# Fitting a minibinder to a pentacotripeptide-repeat surface

A helical surface that mixes hydrophobic and charged side chains poses a double problem: a binder must cover the nonpolar groups without leaving the charges buried and unpaired. The target here was such a surface, on the pentacotripeptide-repeat region of a PRORP domain-containing protein from fabids. All structures and binding effects described below were predicted by computation, and none was measured.

Target sequence: MLLKLLVRVGRFERATEIWESMGETGFYPSVSTYAVMIHGLCKKKGKLEEACRYFETMIDEGIPPYASTIEMLRNRLIGFGLMDHIEILACKIARHFFFYTRAGKRNEGQ

Starting binder, 71 residues: NDGKSPPALEAEAIYAIFDKWAKELNEILKTGRPSEAEAREIRAEIRLLRMGMTGIALLLTGKPPEFEPIQ

Computed backbone of the complex, before any changes:
């Protein structure tokens, strides 16, 4: 709730402080918590690279993004001509799911 | 010229692998005789592979894939 308000009003430094404190209090970011941060950063001029960093962390933690989050980030990256970022994020998702879904199970069946 | 970067090519290659595996698993549901527990695990695996494929497709093309029904 507080995070969503801070992001909406553009208080990103304070939102980052709240984000960092969540681990200390035993809260772990969920898919919806990541969506709040990423969508807010996507709406703000000049914050798009930070949005990508949150998205990458989300993938690294094994949290699958909402389709709406992917679509918003993609559309903003296209708008700024950052096609390389889109392709790198797609590869990151592919590699993460490849590790998660297959290497331990299918190789044993061979 | 294909014009695709190495990360895009790798993502597409992994997508094709997931598609192949999901189709193989769905064939087991159609023509094999899995137990109820095995069928549940197979369906869960298909859904996970398709989740990965959907993420890749949404990023690269902006559109989700179309899938045949899971058996």
């Amino acid at each position: 709730m507080l995070l969503k308000l801070l992001v909406r009003v553009g208080r990103f430094e304070r939102a980052t402080e709240i984000w960092e404190s969540m681990g200390e209090t035993g809260f772990y970011p969920s898919v919806s918590t990541y969506a709040v941060m990423i969508h807010g950063l996507c709406k703000k001029k000049g914050k798009l690279e930070e949005a990508c960093r949150y998205f990458e962390t989300m993938i690294d933690e094994g949290i699958p993004p909402y389709a709406s989050t992917i679509e918003m980030l993609r559309n903003r990256l296209i708008g700024f001509g950052l096609m390389d970022h889109i392709e790198i994020l797609a590869c990151k998702i592919a590699r993460h799911f490849f590790f998660y879904t297959r290497a331990g199970k299918r190789n044993e069946g061979q | 010229n294909d014009g695709k970067s190495p990360p895009a090519l790798e993502a597409e290659a992994i997508y094709a692998i997931f598609d192949k595996w999901a189709k193989e698993l769905n064939e087991i549901l159609k023509t094999g005789r899995p137990s109820e527990a095995e069928a549940r695990e197979i369906r869960a695996e298909i859904r996970l592979l398709r989740m990965g494929m959907t993420g890749i497709a949404l990023l690269l093309t902006g559109k989700p894939p179309e899938f045949e029904p899971i058996q």

The binder met the target mainly through two helices. Helix 1 ran along the target's E87, C91, A94, R95 and F98, while helix 2 reached from the target's F97 and T101 across to I70 and R74. Each mutant was made from the best design so far and compared with it. All substitutions were in the binder.

## 1. L48N

L48, in helix 2, rested against the target's F97 and T101. With asparagine there, computed binding went down, and the starting design was kept. The mutant could not be placed reliably on the target, but a small amide probably made a poor partner for the aromatic ring.

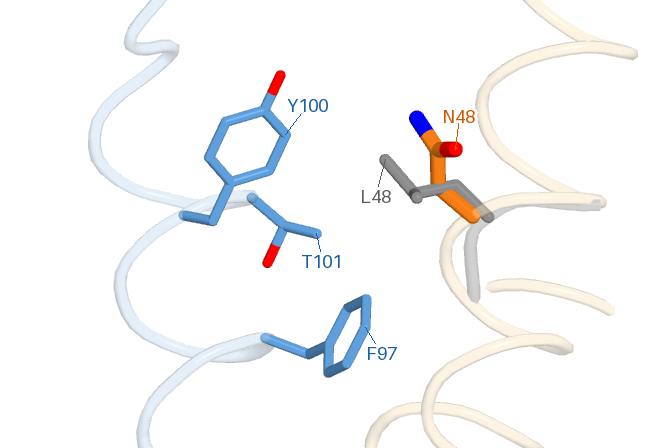
L48N near the target's F97, Y100 and T101, with the old side chain gray, the new one orange and target residues blue. Throughout, dashed lines are the polar contacts of just the one model drawn; the description keeps to bonds found in a majority of the models.

## 2. E10N

In helix 1, E10 touched the target's C91 and R95, forming a salt bridge with the arginine. E10N was predicted to be deleterious and was dropped. Its binding geometry was uncertain, though the shorter, uncharged asparagine could not have preserved the ion pair.

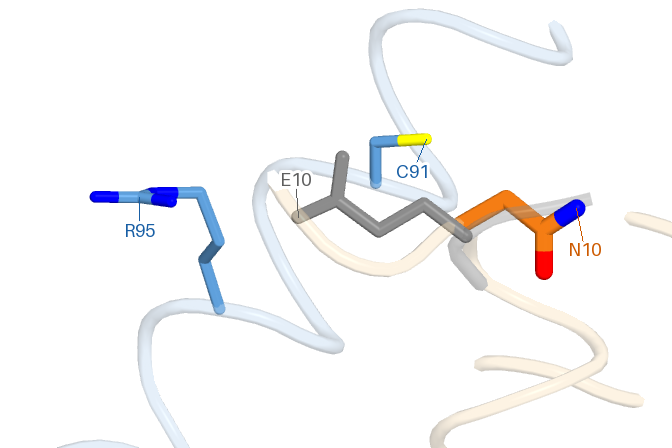
E10N beside the target's C91 and R95.

## 3. L48D and L60A

Both leucines belonged to helix 2, L48 contacting the target's F97 and T101, and L60 its E87 and A90. Computed binding fell, so neither substitution was retained. No dependable complex emerged. A charge beside F97 or lost bulk at position 60 could each have been responsible.

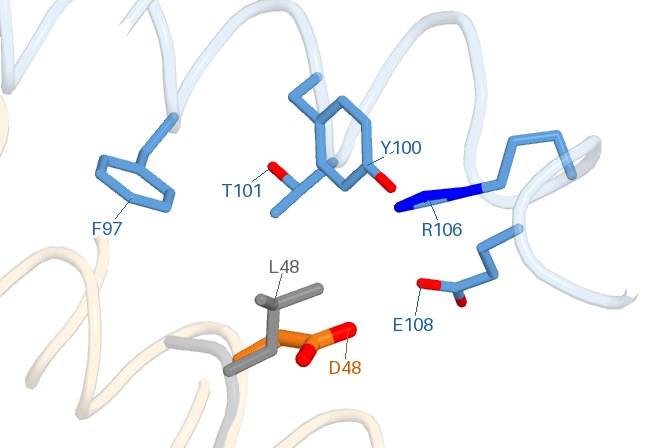
L48D with the target's F97, Y100, T101, R106 and E108.

## 4. L60F and G62E

L60 lay against the target's E87 and A90, and G62, in the following loop, grazed the target's R74. The pair was predicted to be deleterious and was discarded. The model settled on no clear arrangement, leaving open whether the bulky ring or the loss of a flexible glycine mattered.

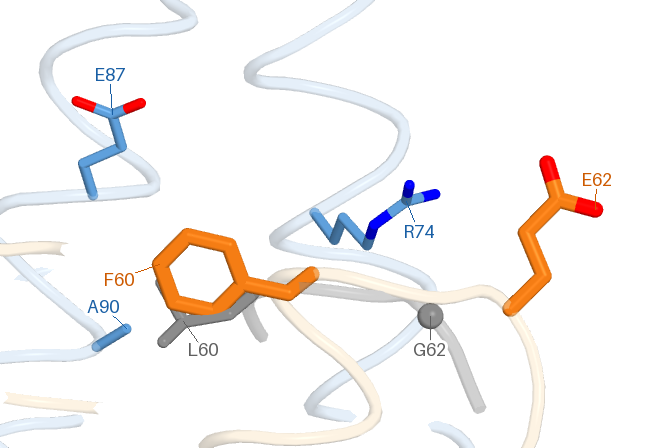
L60F and G62E near the target's R74, E87 and A90.

## 5. I14L and I56L

I14 in helix 1 contacted the target's A94, R95 and F98, while I56 in helix 2 also met A94. Computed binding went down, and both isoleucines stayed. The mutant's placement was unreliable. Leucine is similarly hydrophobic but branches farther from the backbone, which suggested a problem of shape.

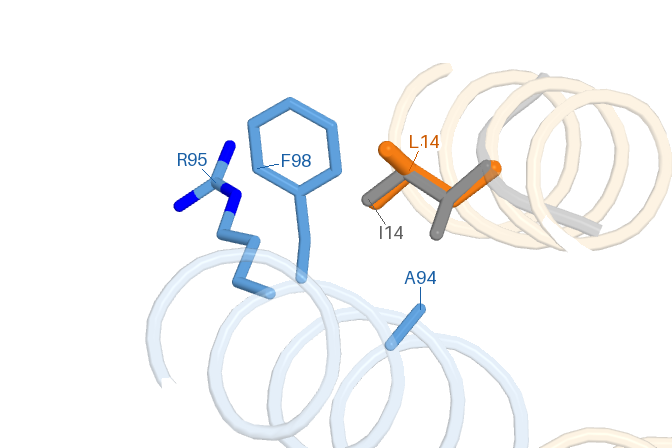
I14L against the target's A94, R95 and F98.

## 6. I56L

This mutant changed only I56, the helix 2 neighbor of the target's A94. Alone, the substitution was still predicted to be deleterious, and it was set aside. Although the geometry again remained unresolved, isoleucine's branching appeared to matter here. The previous result therefore could not be pinned on I14L.

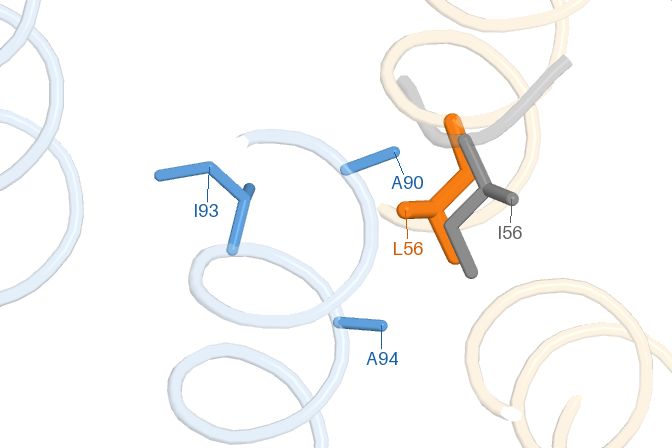
I56L near the target's A90, I93 and A94.

## 7. A8R and L49M

A8 in helix 1 sat against the target's E87, and L49 in helix 2 brushed the target's T101. Computed binding went up, making this the best design so far. R8 formed a salt bridge with E87, while the binder's P7 lost contact with that glutamate. M49 still only skimmed T101. The ion pair was the likelier explanation, but neither substitution was tested alone.

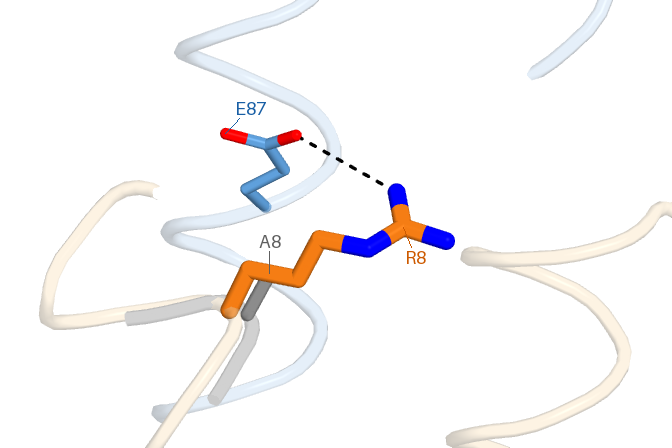
A8R beside the target's E87.

## 8. L48S

L48 now nestled against the target's F97, Y100 and T101. Serine lowered computed binding and was not adopted. It scarcely reached F97 and T101, and the binder's F18 also lost contact with T101. As with asparagine, a smaller polar group seemed unable to replace leucine's hydrophobic cover.

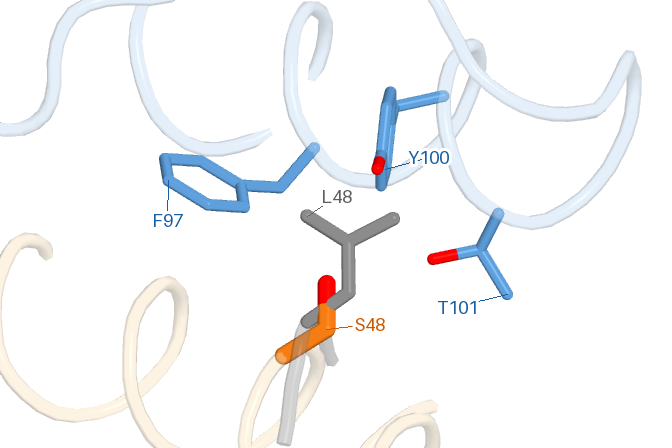
L48S with the target's F97, Y100 and T101.

## 9. E10K

E10 still touched the target's C91 and paired with its R95. Reversing the charge was predicted to be strongly deleterious, so glutamate remained. No trustworthy structure resulted, but lysine would plausibly both remove the attraction to R95 and add repulsion, consistent with a larger penalty than asparagine's.

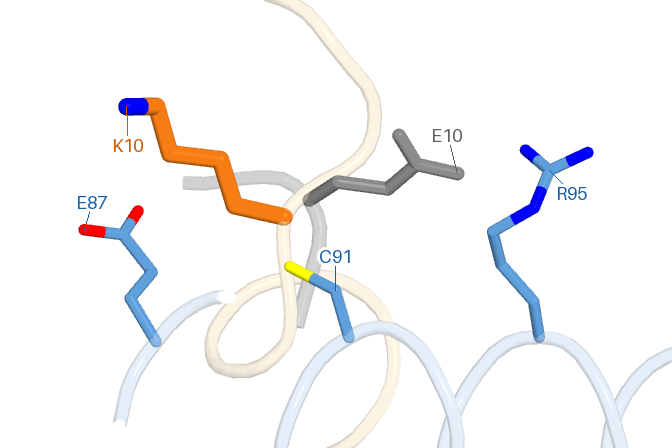
E10K near the target's E87, C91 and R95.

## 10. I42M

I42, in helix 2, had no persistent contact with the target. Computed binding rose with methionine, and this mutant became the best design so far. M42 made no lasting contact either, so the interface did not explain the gain. An effect on the binder's own helix was possible.

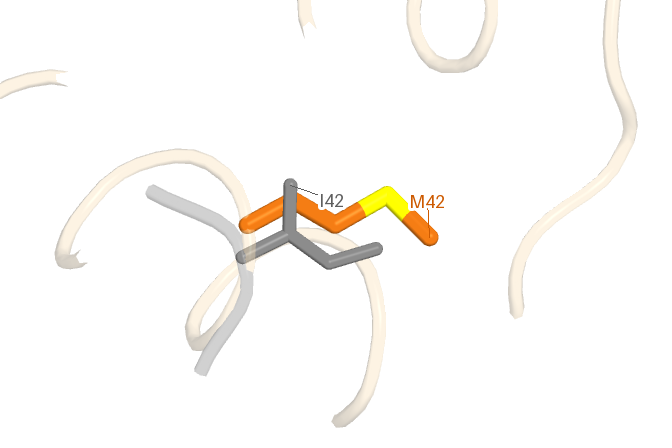
I42M, with no target residue close enough to be drawn.

## 11. G55I

The binder's G55, in helix 2, made only glancing contact with the target's I70 and I93. Isoleucine was predicted to be beneficial and was carried forward. It packed against the target's F55, P65, I70, I93 and F97, apparently filling a hydrophobic pocket that glycine had left empty.

Elsewhere, the binder's L48 picked up contact with the target's Y100. The gain came despite the binder's L58 losing its backbone hydrogen bond to the target's R74, L59 leaving the target's I93, and E10 no longer packing on R95, though that salt bridge survived.

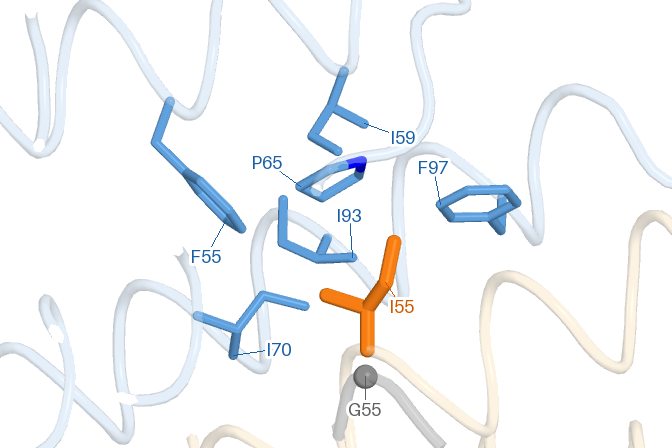
G55I among the target's F55, I59, P65, I70, I93 and F97.

## 12. I14S and F18T

In helix 1, I14 covered the target's A94, R95 and F98, and F18 met its F97 and F98. Computed binding went down, and the pair was dropped. S14 hardly reached A94 and F98. T18 kept F98 and hydrogen-bonded to the target's T101, but lost F97. The binder's M53 and I56 gained contact with F98, and I56 with the target's I93, yet these additions apparently could not replace the two large hydrophobic side chains.

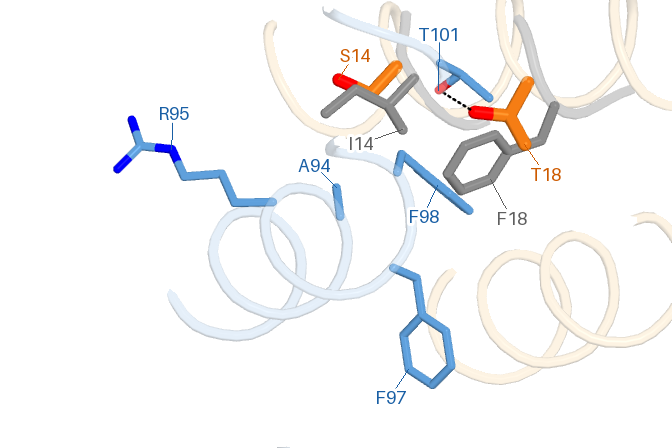
I14S and F18T with the target's A94, R95, F97, F98 and T101.

## 13. E10A and A11I

E10 touched the target's C91 and paired with R95, while A11 faced the target's A90. Together the substitutions were predicted to be deleterious and were not kept. A10 only grazed C91, and I11 spread across the target's E87, A90 and C91. The binder's W21 reached the target's R106, but R8 lost its salt bridge, P7 left the target's I88, and L60 left E87. The missing ion pairs probably mattered, although crowding by I11 could also have contributed.

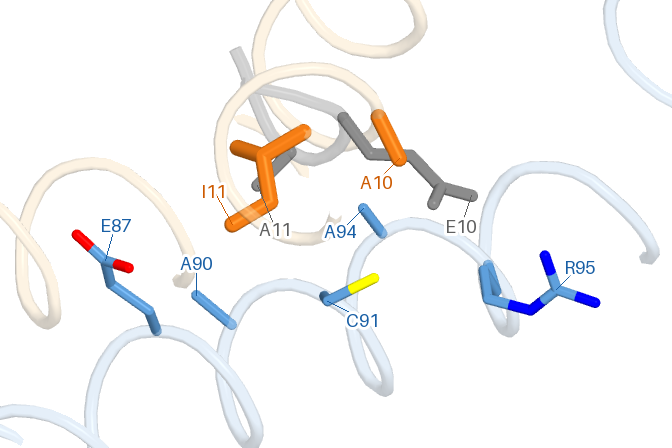
E10A and A11I near the target's E87, A90, C91, A94 and R95.

## 14. G52A

G52 in helix 2 lightly touched the target's F97. Alanine was predicted to be neutral, and glycine stayed. The new methyl group packed on F97, and the binder's E10 regained packing on the target's R95, but these contacts seemed too modest to matter.

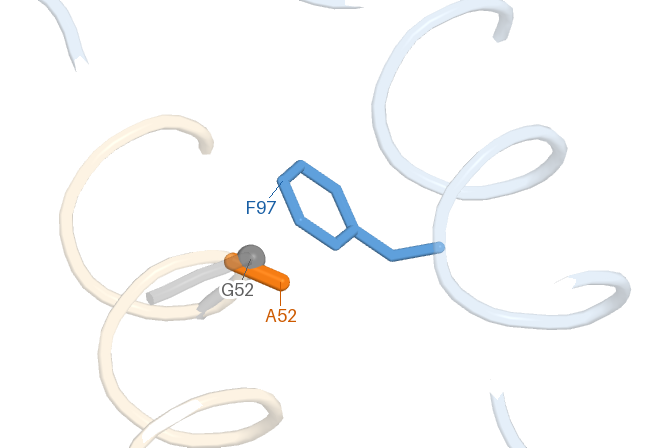
G52A beside the target's F97.

## 15. I17K

I17 in helix 1 leaned on the target's F98. Computed binding was about the same with lysine, which was not carried forward. K17 made only faint contact with the ring, suggesting that packing at this position contributed little.

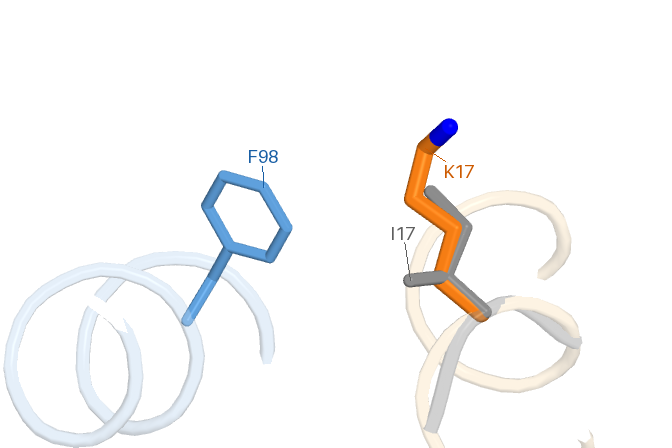
I17K beside the target's F98.

## 16. E45D

E45 in helix 2 lay against the target's T101. Shortening it to aspartate was predicted to be neutral, leaving the best design so far unchanged. D45 had no consistent target contact, while the binder's E10 again packed on the target's R95. The contact with T101 appeared dispensable.

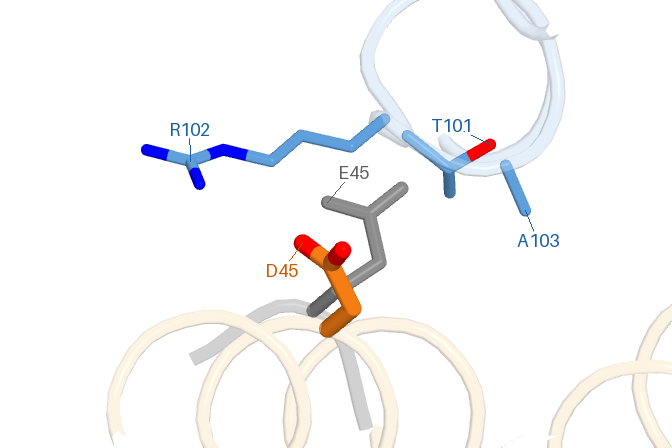
E45D near the target's T101, R102 and A103.

## 17. G52K and L60Q

G52 skimmed the target's F97. L60 contacted the target's E87 and A90, and its backbone hydrogen-bonded to the target's R74. Computed binding dropped, and the mutant was discarded. K52 packed on F97 and hydrogen-bonded to the target's T101, while Q60 kept R74 and A90 but lost E87.

The binder's P7, E10 and I56 gained packing on the target's E87, R95 and F97, respectively. However, the binder's S5 and R8 lost their polar bonds to E87, and L48 left F97. These losses may have outweighed the gains, but neither substitution could be singled out.

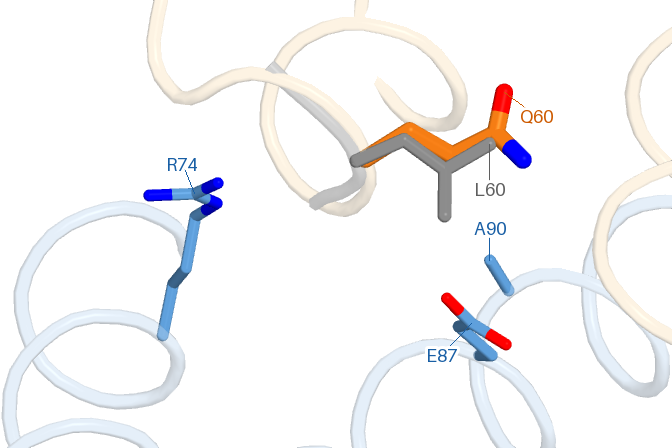
L60Q with the target's R74, E87 and A90.

## 18. M49Q

M49 in helix 2 had come to rest on the target's T101. Glutamine left computed binding essentially unchanged, so methionine was retained. Q49 brushed the target's T101 and A103, and the binder's E10 recovered packing on the target's R95. Position 49 did not seem to need a hydrophobic side chain.

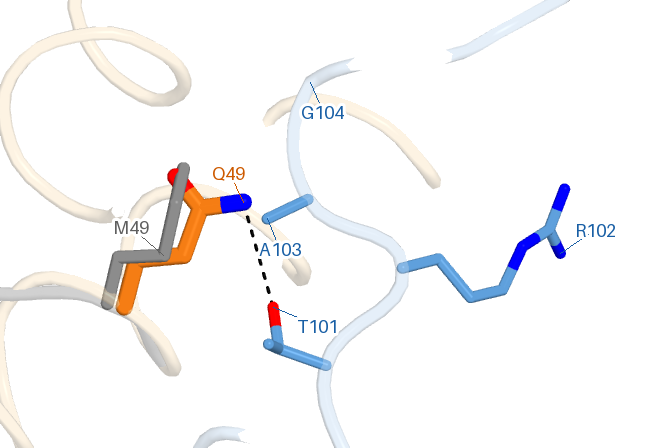
M49Q near the target's T101, R102, A103 and G104.

## 19. P7A

P7, at the start of helix 1, contacted the target's I88 and C91. The substitution was predicted to be neutral, and proline stayed. Alanine kept both contacts, suggesting that a small nonpolar group was enough.

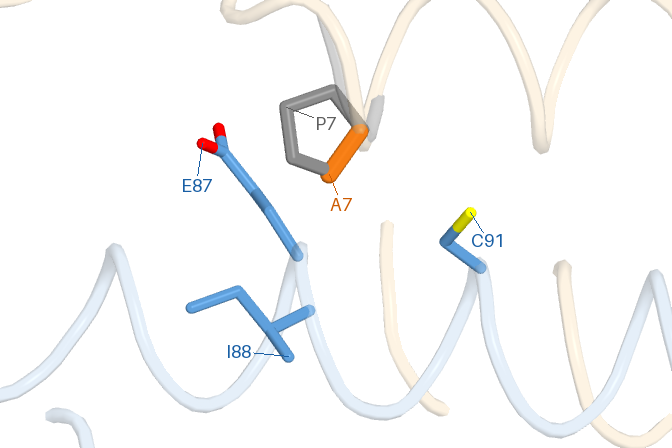
P7A with the target's E87, I88 and C91.

## What this target wants from a binder

The best design overall came from mutant 11 and carried A8R, I42M, L49M and G55I. Its computed binding was far above that of the starting design, and its interface was predicted with confidence.

Final binder: NDGKSPPRLEAEAIYAIFDKWAKELNEILKTGRPSEAEAREMRAEIRLMRMGMTIIALLLTGKPPEFEPIQ

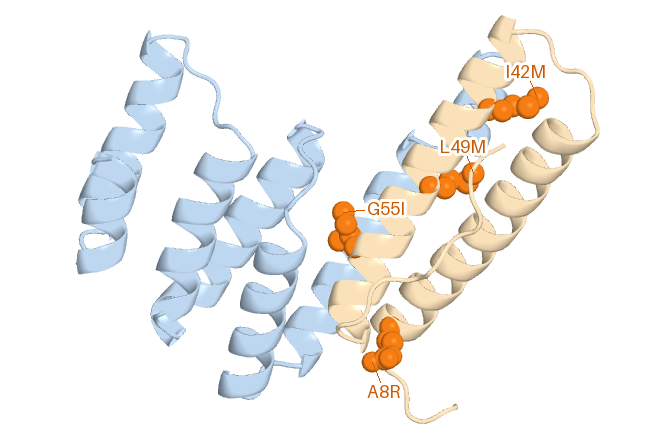
The whole final complex, with the target pale blue, the binder pale orange and the side chains that differ from the start as orange spheres.

The predictions favored a hydrophobic center. On helix 2, that meant isoleucine at 55 in the pocket lined by the target's F55, P65, I70, I93 and F97, leucine at 48 against F97, and isoleucine at 56 against the target's A94. They also supported keeping I14 and F18 over the target's F98 and L60 against its A90, although these were only changed in pairs.

Around that center, the predictions favored complementary charges: glutamate at 10 for the target's R95 and, less certainly, arginine at 8 for its E87. Methionine at 42 helped for reasons the contacts did not reveal. Binder positions 7, 17, 45 and 49 tolerated the substitutions tried, and 52 accepted alanine.

The changes to avoid, by these predictions, were small polar residues at 48, leucine at 56, and removal or especially reversal of the negative charge at 10.